# Mutating a nanobody against methylated-DNA--protein-cysteine methyltransferase

The target is a bacterial methylated-DNA--protein-cysteine methyltransferase.

Target sequence: MSSIFQSIHKLVAKIPPGRVATYGQIAAMLGVPGGARTVGWAMHGLPEGSEVPWHRVVGAGGLVRLPEFEGKAVQVILLRQEDVEVDGRGRIDLERFQWTAE

Starting nanobody, numbered sequentially along the chain: QVQLVESGGGMVQPGGSLRLSCAASGFTFSSNLMHWVRRAPGKGPEWVSTISPTNSFSYYADSVKGRFTISRDNAKNTLYLQMNSLKPEDTALYYCAKYRSTTGLFTISHLYWGQGTQVTVSS

Modelled complex:
Amino acid sequence: MSSIFQSIHKLVAKIPPGRVATYGQIAAMLGVPGGARTVGWAMHGLPEGSEVPWHRVVGAGGLVRLPEFEGKAVQVILLRQEDVEVDGRGRIDLERFQWTAE
Amino acid sequence: QVQLVESGGGMVQPGGSLRLSCAASGFTFSSNLMHWVRRAPGKGPEWVSTISPTNSFSYYADSVKGRFTISRDNAKNTLYLQMNSLKPEDTALYYCAKYRSTTGLFTISHLYWGQGTQVTVSS
């Protein structure tokens, strides 16, 4: 497990319930080599049973981009349970729900 | 020890309806998201719908949205799929499924599946 993955996981753990961050946003906050792609790999690499709120990290434009069999529906439902509006195409209004980290 | 037993399939004309059921045992049903997956002849598996454990939040594949309704009865450990306005393209073996874990890794290799129930839509 690389130290950059650990840093990504720690930052993601700070996203509060009911808020989302994009992969690019996380990458920019940490200066991640490889940018949003590396953040995506760090999220995919989370161990079974992890408490890191991976579901709060979304694609550009607020789109849930996970494949159908790699958790898209799970992510949408977990976000809706936190009162994040997710439309039928998996899109979230970032003006309303994007995390404004300090 | 996880068991998922699907039923309710059959032959129906285009435009018809069917209601599928899935009897679940060997795990805490009410703690798990549940899924319907289908496999058309000669094709790989296609995700159909997912429902939350205790709150009625659901999500659907575009191909079935507006026609299919997923539901569950946690007192009976039973998952349902109401299928309306059926099309020939809906012909498939339908499976009830759950992921091994309620969190973490969600891949097709970590799905538990039932035996499936056949739905055939033909004129």

Every complex described here is a model, and every binding outcome is predicted from it rather than measured.

## Phenylalanine in place of Ser52, glycine in place of Leu111

In the starting nanobody, our baseline, Ser52 of CDR2 grazes target Ile77 and Gln81, while Leu111 of CDR3 rests on target Phe69. Replacing them with phenylalanine and glycine is predicted to be severely damaging. The mutant cannot be placed reliably on the target, so crowding by the ring and lost cover for Phe69 are only guesses.

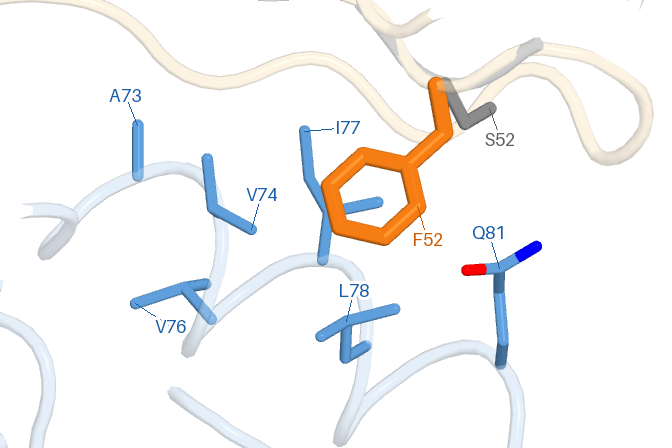
Phenylalanine (orange) in place of Ser52 (gray), overlaid on the baseline pose, with target residues including Ile77 and Gln81 in blue. In every panel, a dashed line is a polar contact in that particular model; the text goes by what most predictions agree on, which may be fewer bonds.

## Leucine in place of Tyr99, histidine in place of Ser101

In CDR3, Tyr99 hydrogen-bonds to the target's Phe69 backbone and touches its Val74, and Ser101 meets target Glu48. With leucine and histidine substituted, predicted affinity falls. The histidine gains a hydrogen bond to Glu48, but the leucine scarcely reaches Val74 and loses the backbone bond, which may outweigh that gain.

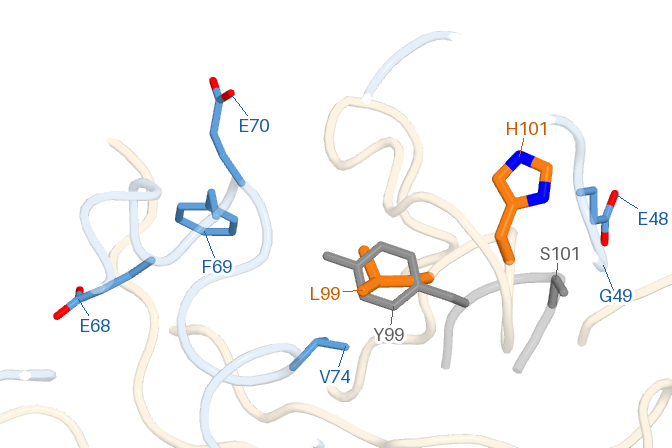
Leucine in place of Tyr99 and histidine in place of Ser101, with target Glu48, Phe69 and Val74.

## Proline in place of Phe106

Phe106 of CDR3 lies against target Trp54, Gly71 and Val74. Proline here is predicted to be advantageous and joins the baseline. It keeps the same partners, while the neighboring backbone gains hydrogen bonds, from binder Thr103 to target Gly49 and from binder Gly104 to target Ser50 and Trp54. Proline restricts backbone rotation, so it probably favors a loop shape that fits this surface.

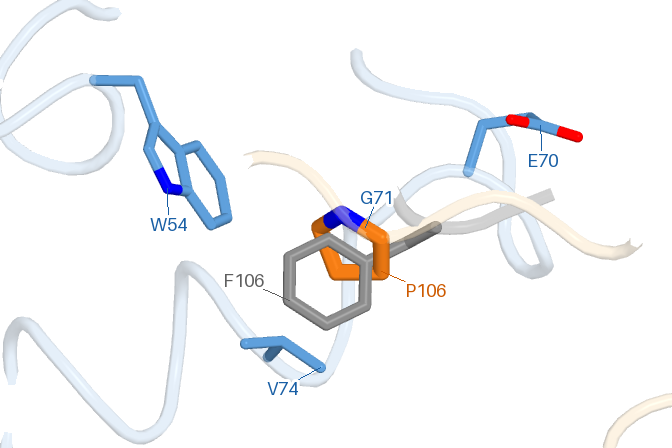
Proline in place of Phe106, with target Trp54, Gly71 and Val74.

## Leucine in place of Tyr99, serine in place of Gly104

Binder Tyr99 engages target Phe69 and Val74, and Gly104 makes the new backbone bonds. Computed binding goes down sharply when both are replaced. Leu99 has no stable contact, Ser104 shifts to target Glu48 and Gly49, and framework and CDR2 contacts are lost too. The whole nanobody may sit differently, though neither mutation can be blamed alone.

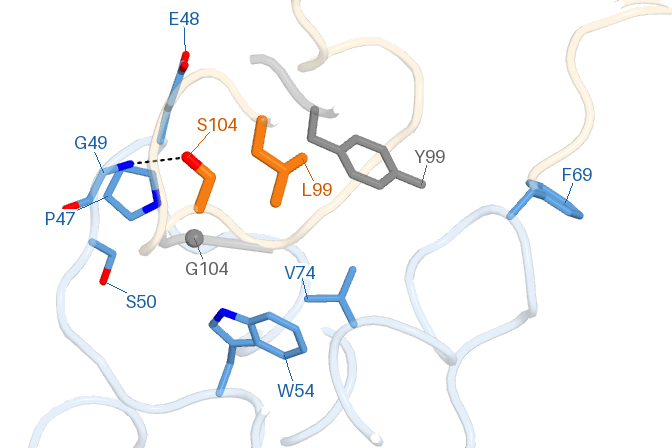
Serine in place of Gly104 and leucine in place of Tyr99, with target Glu48, Gly49 and Phe69.

## Glycine in place of Ser58

Ser58 of CDR2 hydrogen-bonds through its backbone to target Arg80. With glycine, predicted affinity falls. The bond fades to a glancing contact, and binder Tyr59 lets go of target Gly88. Glycine's flexibility plausibly loosens this stretch.

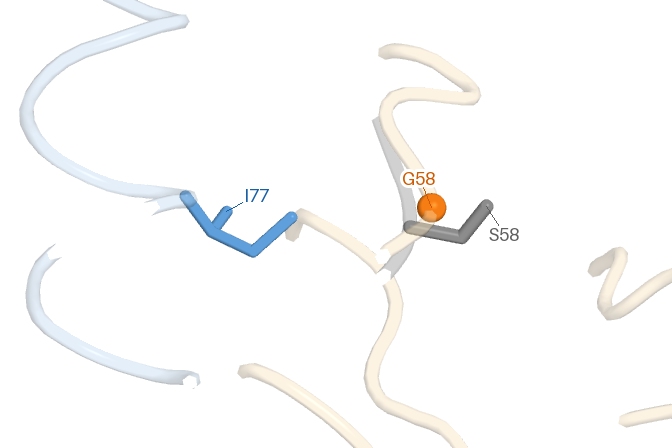
Glycine in place of Ser58, with target Ile77.

## Tryptophan in place of Phe57, glycine in place of Ser101

Phe57 of CDR2 leans on a target helix at Ile77, Arg80 and Gln81, while Ser101 meets target Glu48. This pair of mutations is predicted to be very damaging. No dependable pose emerges, so contacts cannot tell us whether the larger ring or a looser CDR3 is responsible.

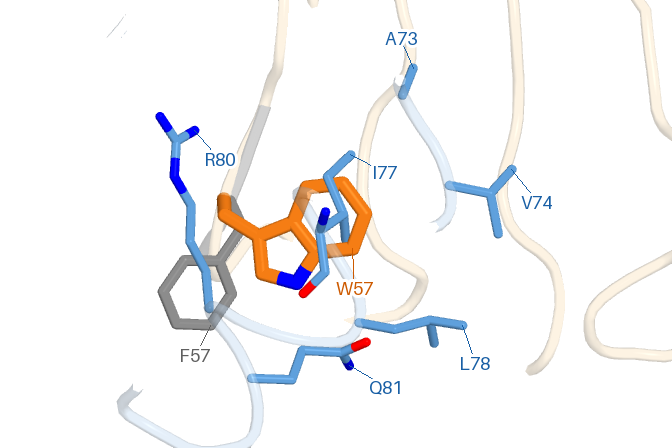
Tryptophan in place of Phe57, overlaid on the baseline pose, with target Ile77, Arg80 and Gln81.

## Leucine in place of Tyr59

Tyr59 of CDR2 covers target Ala73, Val76, Ile77 and Gly88, hydrogen-bonding to the Gly88 backbone. Computed binding goes down with leucine. It keeps the hydrophobic helix contacts but misses Gly88, and binder Ser58 and Thr103 lose backbone bonds. The site seems to need tyrosine's reach and hydroxyl.

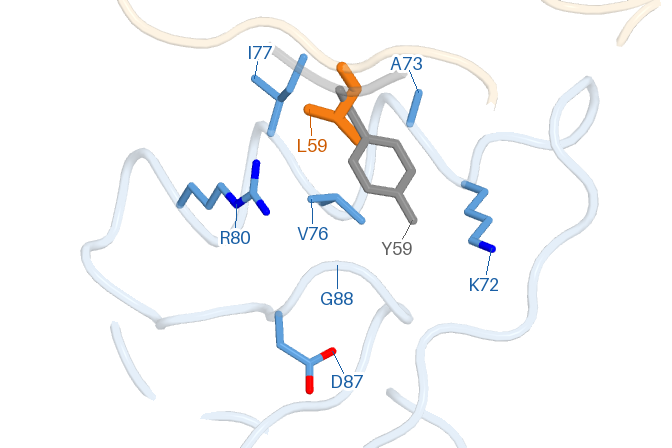
Leucine in place of Tyr59, with target Ala73, Val76, Ile77 and Gly88.

## Tryptophan in place of Thr50, lysine in place of Gly104

Thr50 of CDR2 sits against target Ala73 and Ile77, and Gly104 bonds to target Ser50 and Trp54. When both are enlarged, predicted affinity falls steeply. The model finds no convincing pose. Tryptophan may be too large to fit against the helix, but its effect cannot be separated from the lysine's.

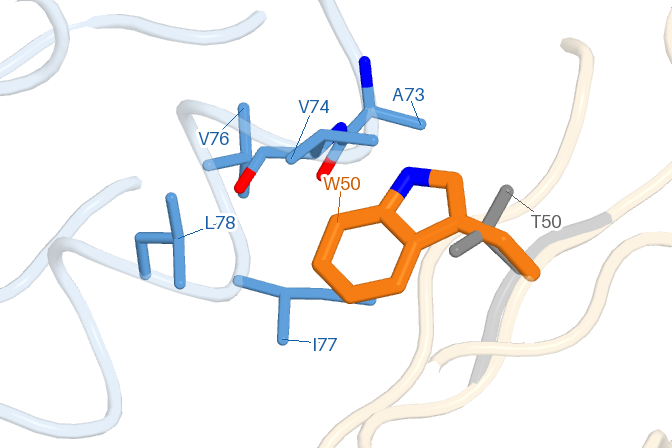
Tryptophan in place of Thr50, overlaid on the baseline pose, with target Ala73 and Ile77.

## Aspartate in place of Phe57, arginine in place of Leu105

Binder Phe57 touches target Ile77, Arg80 and Gln81, and Leu105 of CDR3 touches target His44 and Trp54. With charged residues at both positions, predicted affinity rises, and both enter the baseline. Asp57 forms a salt bridge with Arg80, while Arg105 lies along target Trp54 and Leu66. Charge pairing may suit Arg80 better than a ring does, and arginine's long side chain often sits well against tryptophan. Either could supply the gain.

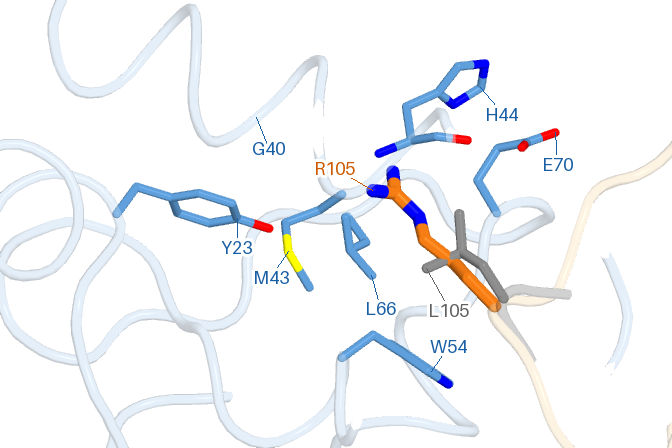
Arginine in place of Leu105, with target His44, Trp54 and Leu66.

## Alanine in place of Thr50

Binder Thr50 contacts target Ala73 and Ile77. Trimming it to alanine is predicted to be tolerated, with essentially no change, and the baseline keeps threonine. Alanine only brushes those residues, suggesting that threonine's closer contact contributes little.

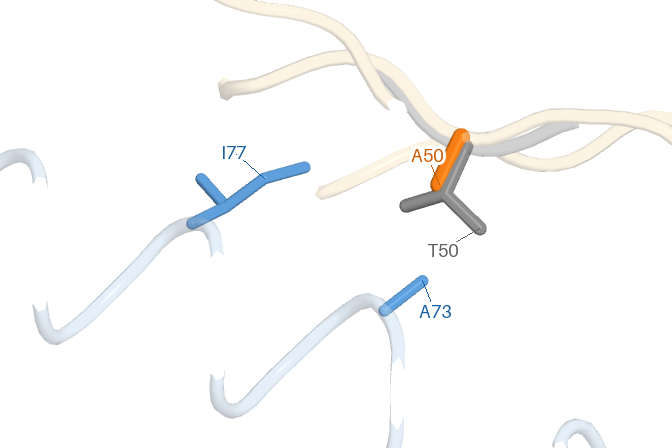
Alanine in place of Thr50, with target Ala73 and Ile77.

## Arginine in place of Ser52, tryptophan in place of Asp57

In CDR2, Ser52 skims target Ile77 and Gln81, and Asp57 pairs with target Arg80. Computed binding goes far down for this mutant. Arg52 gains a hydrogen bond to Gln81 and Trp57 rests on Arg80, but the salt bridge disappears, as does binder Tyr59's hold on target Gly88. Added bulk and a more positive charge near Arg80 may both hurt.

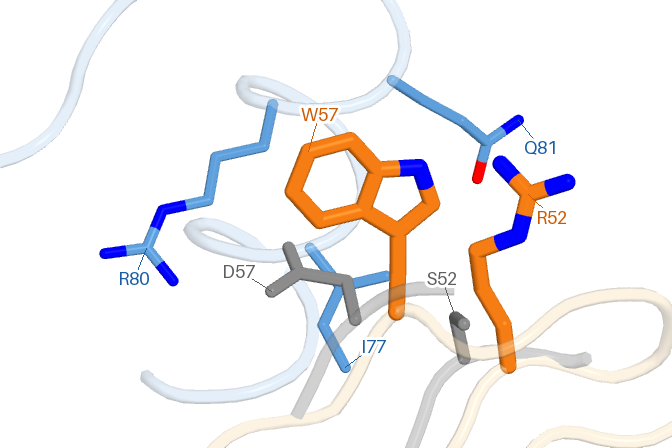
Arginine in place of Ser52 and tryptophan in place of Asp57, with target Ile77, Arg80 and Gln81.

## Proline in place of Arg105

Binder Arg105 spans target Trp54 and Leu66. Proline at this position is predicted to be damaging. It touches target Met43, His44 and Trp54 but misses Leu66. Binder Arg100 also loses its salt bridge to target Glu48, and Gly104 its bond to Trp54, so consecutive prolines may distort the loop.

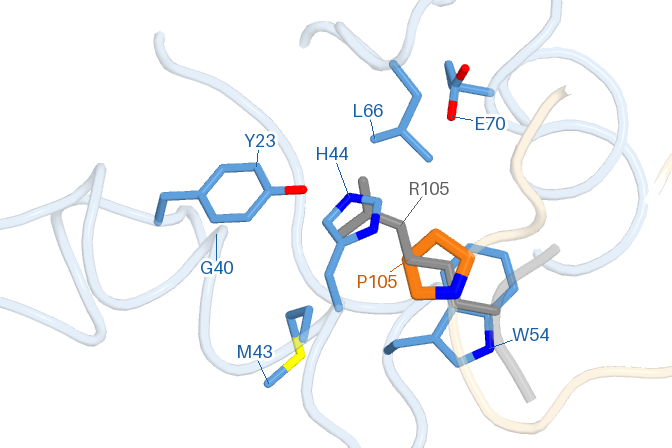
Proline in place of Arg105, with target Met43, His44, Trp54 and Leu66.

## Isoleucine in place of Asp57, asparagine in place of Thr103, leucine in place of Arg105

The binder's Asp57 pairs with target Arg80, Thr103 hydrogen-bonds to target Gly49, and Arg105 meets target Trp54 and Leu66. Predicted affinity falls a long way with all three replaced. Ile57 lies on the helix without a salt bridge, Asn103 touches Gly49 without bonding, and Leu105 trades Leu66 for target His44. The new nonpolar contacts apparently cannot repay the lost polar ones.

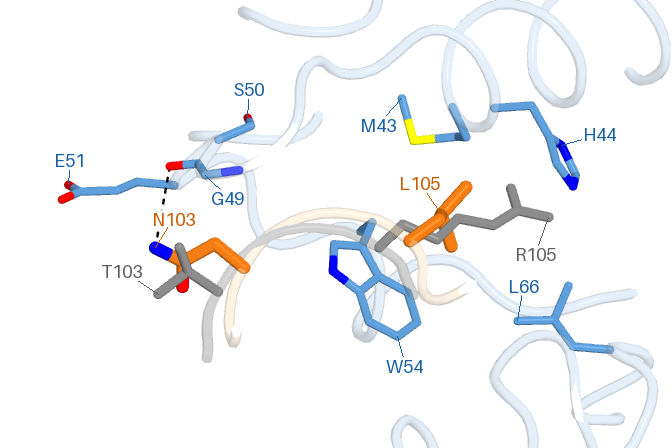
Leucine in place of Arg105 and asparagine in place of Thr103, with target His44, Gly49 and Trp54.

## Aspartate in place of Ser58, asparagine in place of Arg105, lysine in place of Pro106

In this baseline Ser58 only grazes target Ile77 and Arg80, while Arg105 and Pro106 together cover target Trp54, Leu66, Gly71 and Val74. The triple mutation is predicted to be strongly damaging. Asp58 makes a backbone bond to Arg80, but Asn105 merely brushes target Leu46, and Lys106, though still on Trp54, leaves Gly71 and Val74 for target Glu70. A poorer CDR3 fit is the likely cost.

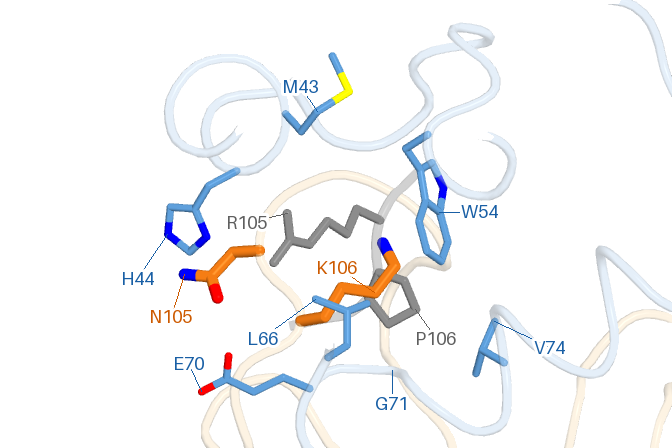
Lysine in place of Pro106 and asparagine in place of Arg105, with target Trp54, Leu66 and Glu70.

## Leucine in place of Tyr59, asparagine in place of Arg105

Binder Tyr59 reaches across the target helix to Gly88, and Arg105 rests on target Trp54 and Leu66. With these shorter side chains, computed binding goes down. Leu59 again misses Gly88, while Asn105 moves to target His44 and bonds to the target's Met43 backbone. Leucine was unfavorable alone, so asparagine's share is unclear.

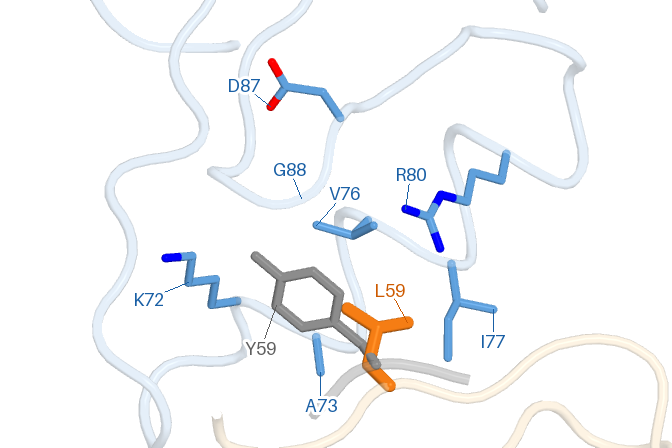
Leucine in place of Tyr59, with target Ala73, Val76 and Gly88.

## Phenylalanine in place of Gly104

The backbone of binder Gly104 bonds to target Ser50 and Trp54. Predicted affinity falls with phenylalanine. The new residue meets target Glu48, but those bonds vanish, along with binder Thr103's grip on target Gly49. The loop probably shifts to accommodate the ring.

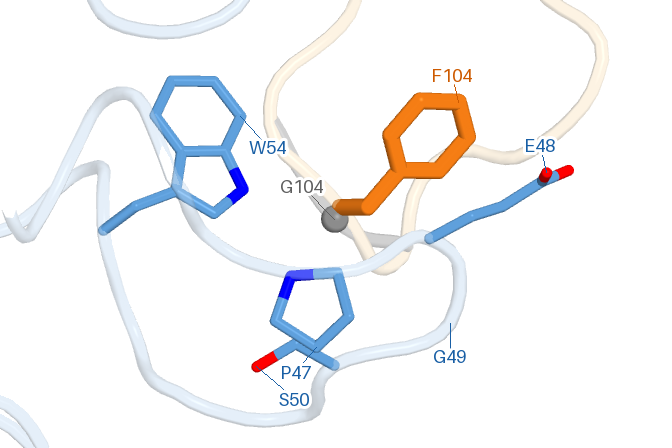
Phenylalanine in place of Gly104, with target Glu48, Ser50 and Trp54.

## Valine in place of Arg105

Valine replaces the binder arginine that lies along target Trp54 and Leu66, a mutation predicted to be damaging. It retains only Trp54, and binder Thr107 loses its hydrogen bond to target Glu70. Taken with the proline result, this suggests that arginine's reach matters, and perhaps its charge.

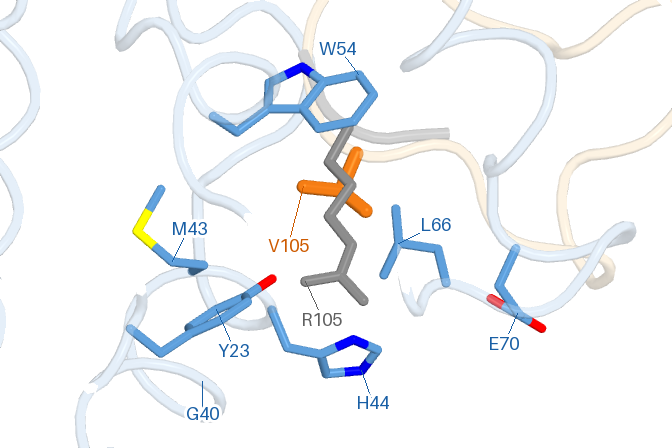
Valine in place of Arg105, with target Trp54, Leu66 and Glu70.

## Aspartate in place of Thr54, aspartate in place of Gly104, lysine in place of Thr107

Thr54 of CDR2 has no lasting target contact. In CDR3, Gly104 bonds to target Ser50 and Trp54, and Thr107 to target Glu70. Computed binding goes up, and all three mutations join the baseline.

Asp54 also has no steady partner. Asp104 touches target Glu48 and bonds to the target's Gly49 backbone, Lys107 bonds to the backbone of target His44, and binder Thr103 leaves Gly49 for a backbone bond to Trp54. The loop seems to find an alternative hydrogen-bond network, though the contacts do not reveal which mutation helps.

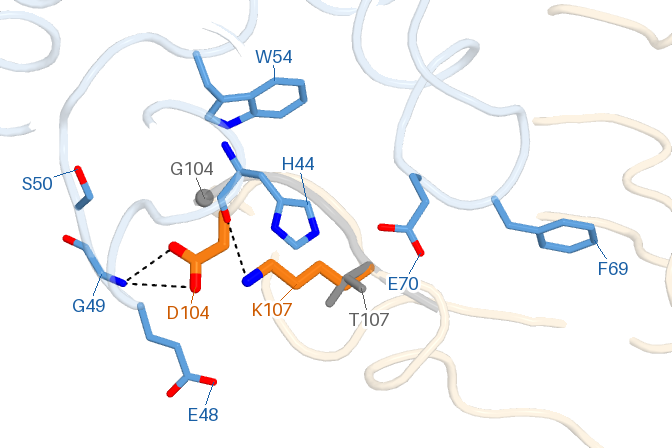
Aspartate in place of Gly104 and lysine in place of Thr107, with target His44, Glu48 and Gly49.

## Lysine in place of Arg100, threonine in place of Lys107

In CDR3, Arg100 forms a salt bridge with target Glu48, and Lys107 bonds to target His44. The double mutation is predicted to be tolerated, ranking about level, so the baseline stands. Lys100 keeps the salt bridge and Thr107 returns to target Glu70, although binder Arg105 slips off target Leu66. Unless the effects cancel, neither Lys107 nor that Leu66 contact appears essential.

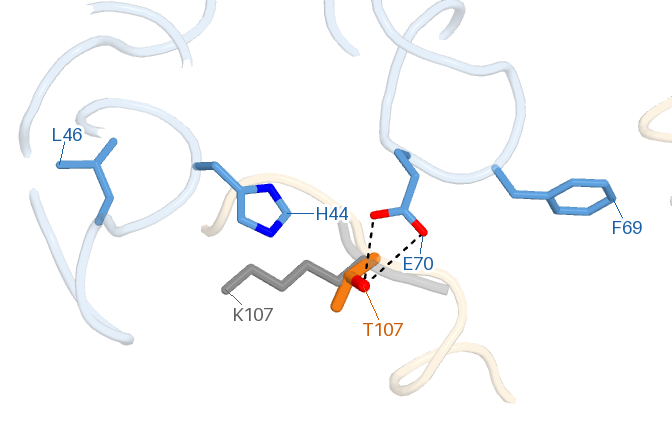
Threonine in place of Lys107, with target His44 and Glu70.

## The final design and what the target favors

The best design has aspartate in place of Thr54, Phe57 and Gly104, arginine in place of Leu105, proline in place of Phe106 and lysine in place of Thr107. Its predicted binding is far better than the starting nanobody's, and its interface is modeled with confidence.

Final sequence: QVQLVESGGGMVQPGGSLRLSCAASGFTFSSNLMHWVRRAPGKGPEWVSTISPDNSDSYYADSVKGRFTISRDNAKNTLYLQMNSLKPEDTALYYCAKYRSTTDRPKISHLYWGQGTQVTVSS

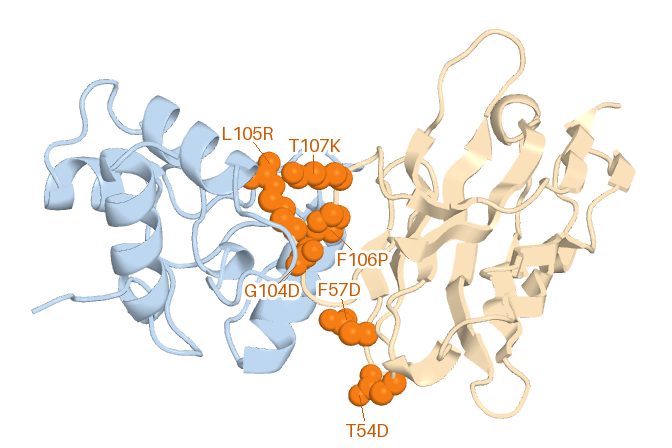
The final complex, with the target pale blue, the binder pale orange and side chains that differ from the start as orange spheres.

The predictions favor a hydrophobic center, with binder Val37, Pro45, Trp47, Ile108 and Leu111 around target Phe69, and binder Leu33 against target Val74 and Ile77. These contacts are present at both start and finish, though mostly untested by mutation. Binder Tyr99 bonds to the Phe69 backbone, and both mutants carrying leucine there fare worse.

In CDR2, they favor threonine or alanine at 50, serine over glycine at 58, and tyrosine at 59 to reach target Gly88. Aspartate at 57 complements target Arg80, although the evidence comes only from combined mutations.

In CDR3, they favor proline at 106 and arginine at 105 against target Trp54, with either arginine or lysine at 100 facing target Glu48. Position 104 suits glycine or, alongside other changes, aspartate, and 107 accepts lysine or threonine as a hydrogen-bond donor.

They argue against a shorter side chain at 105, leucine at 59 and phenylalanine at 104. Large residues at 50 or 52 and tryptophan at 57 also look best avoided, since every combination containing one is predicted to bind far worse.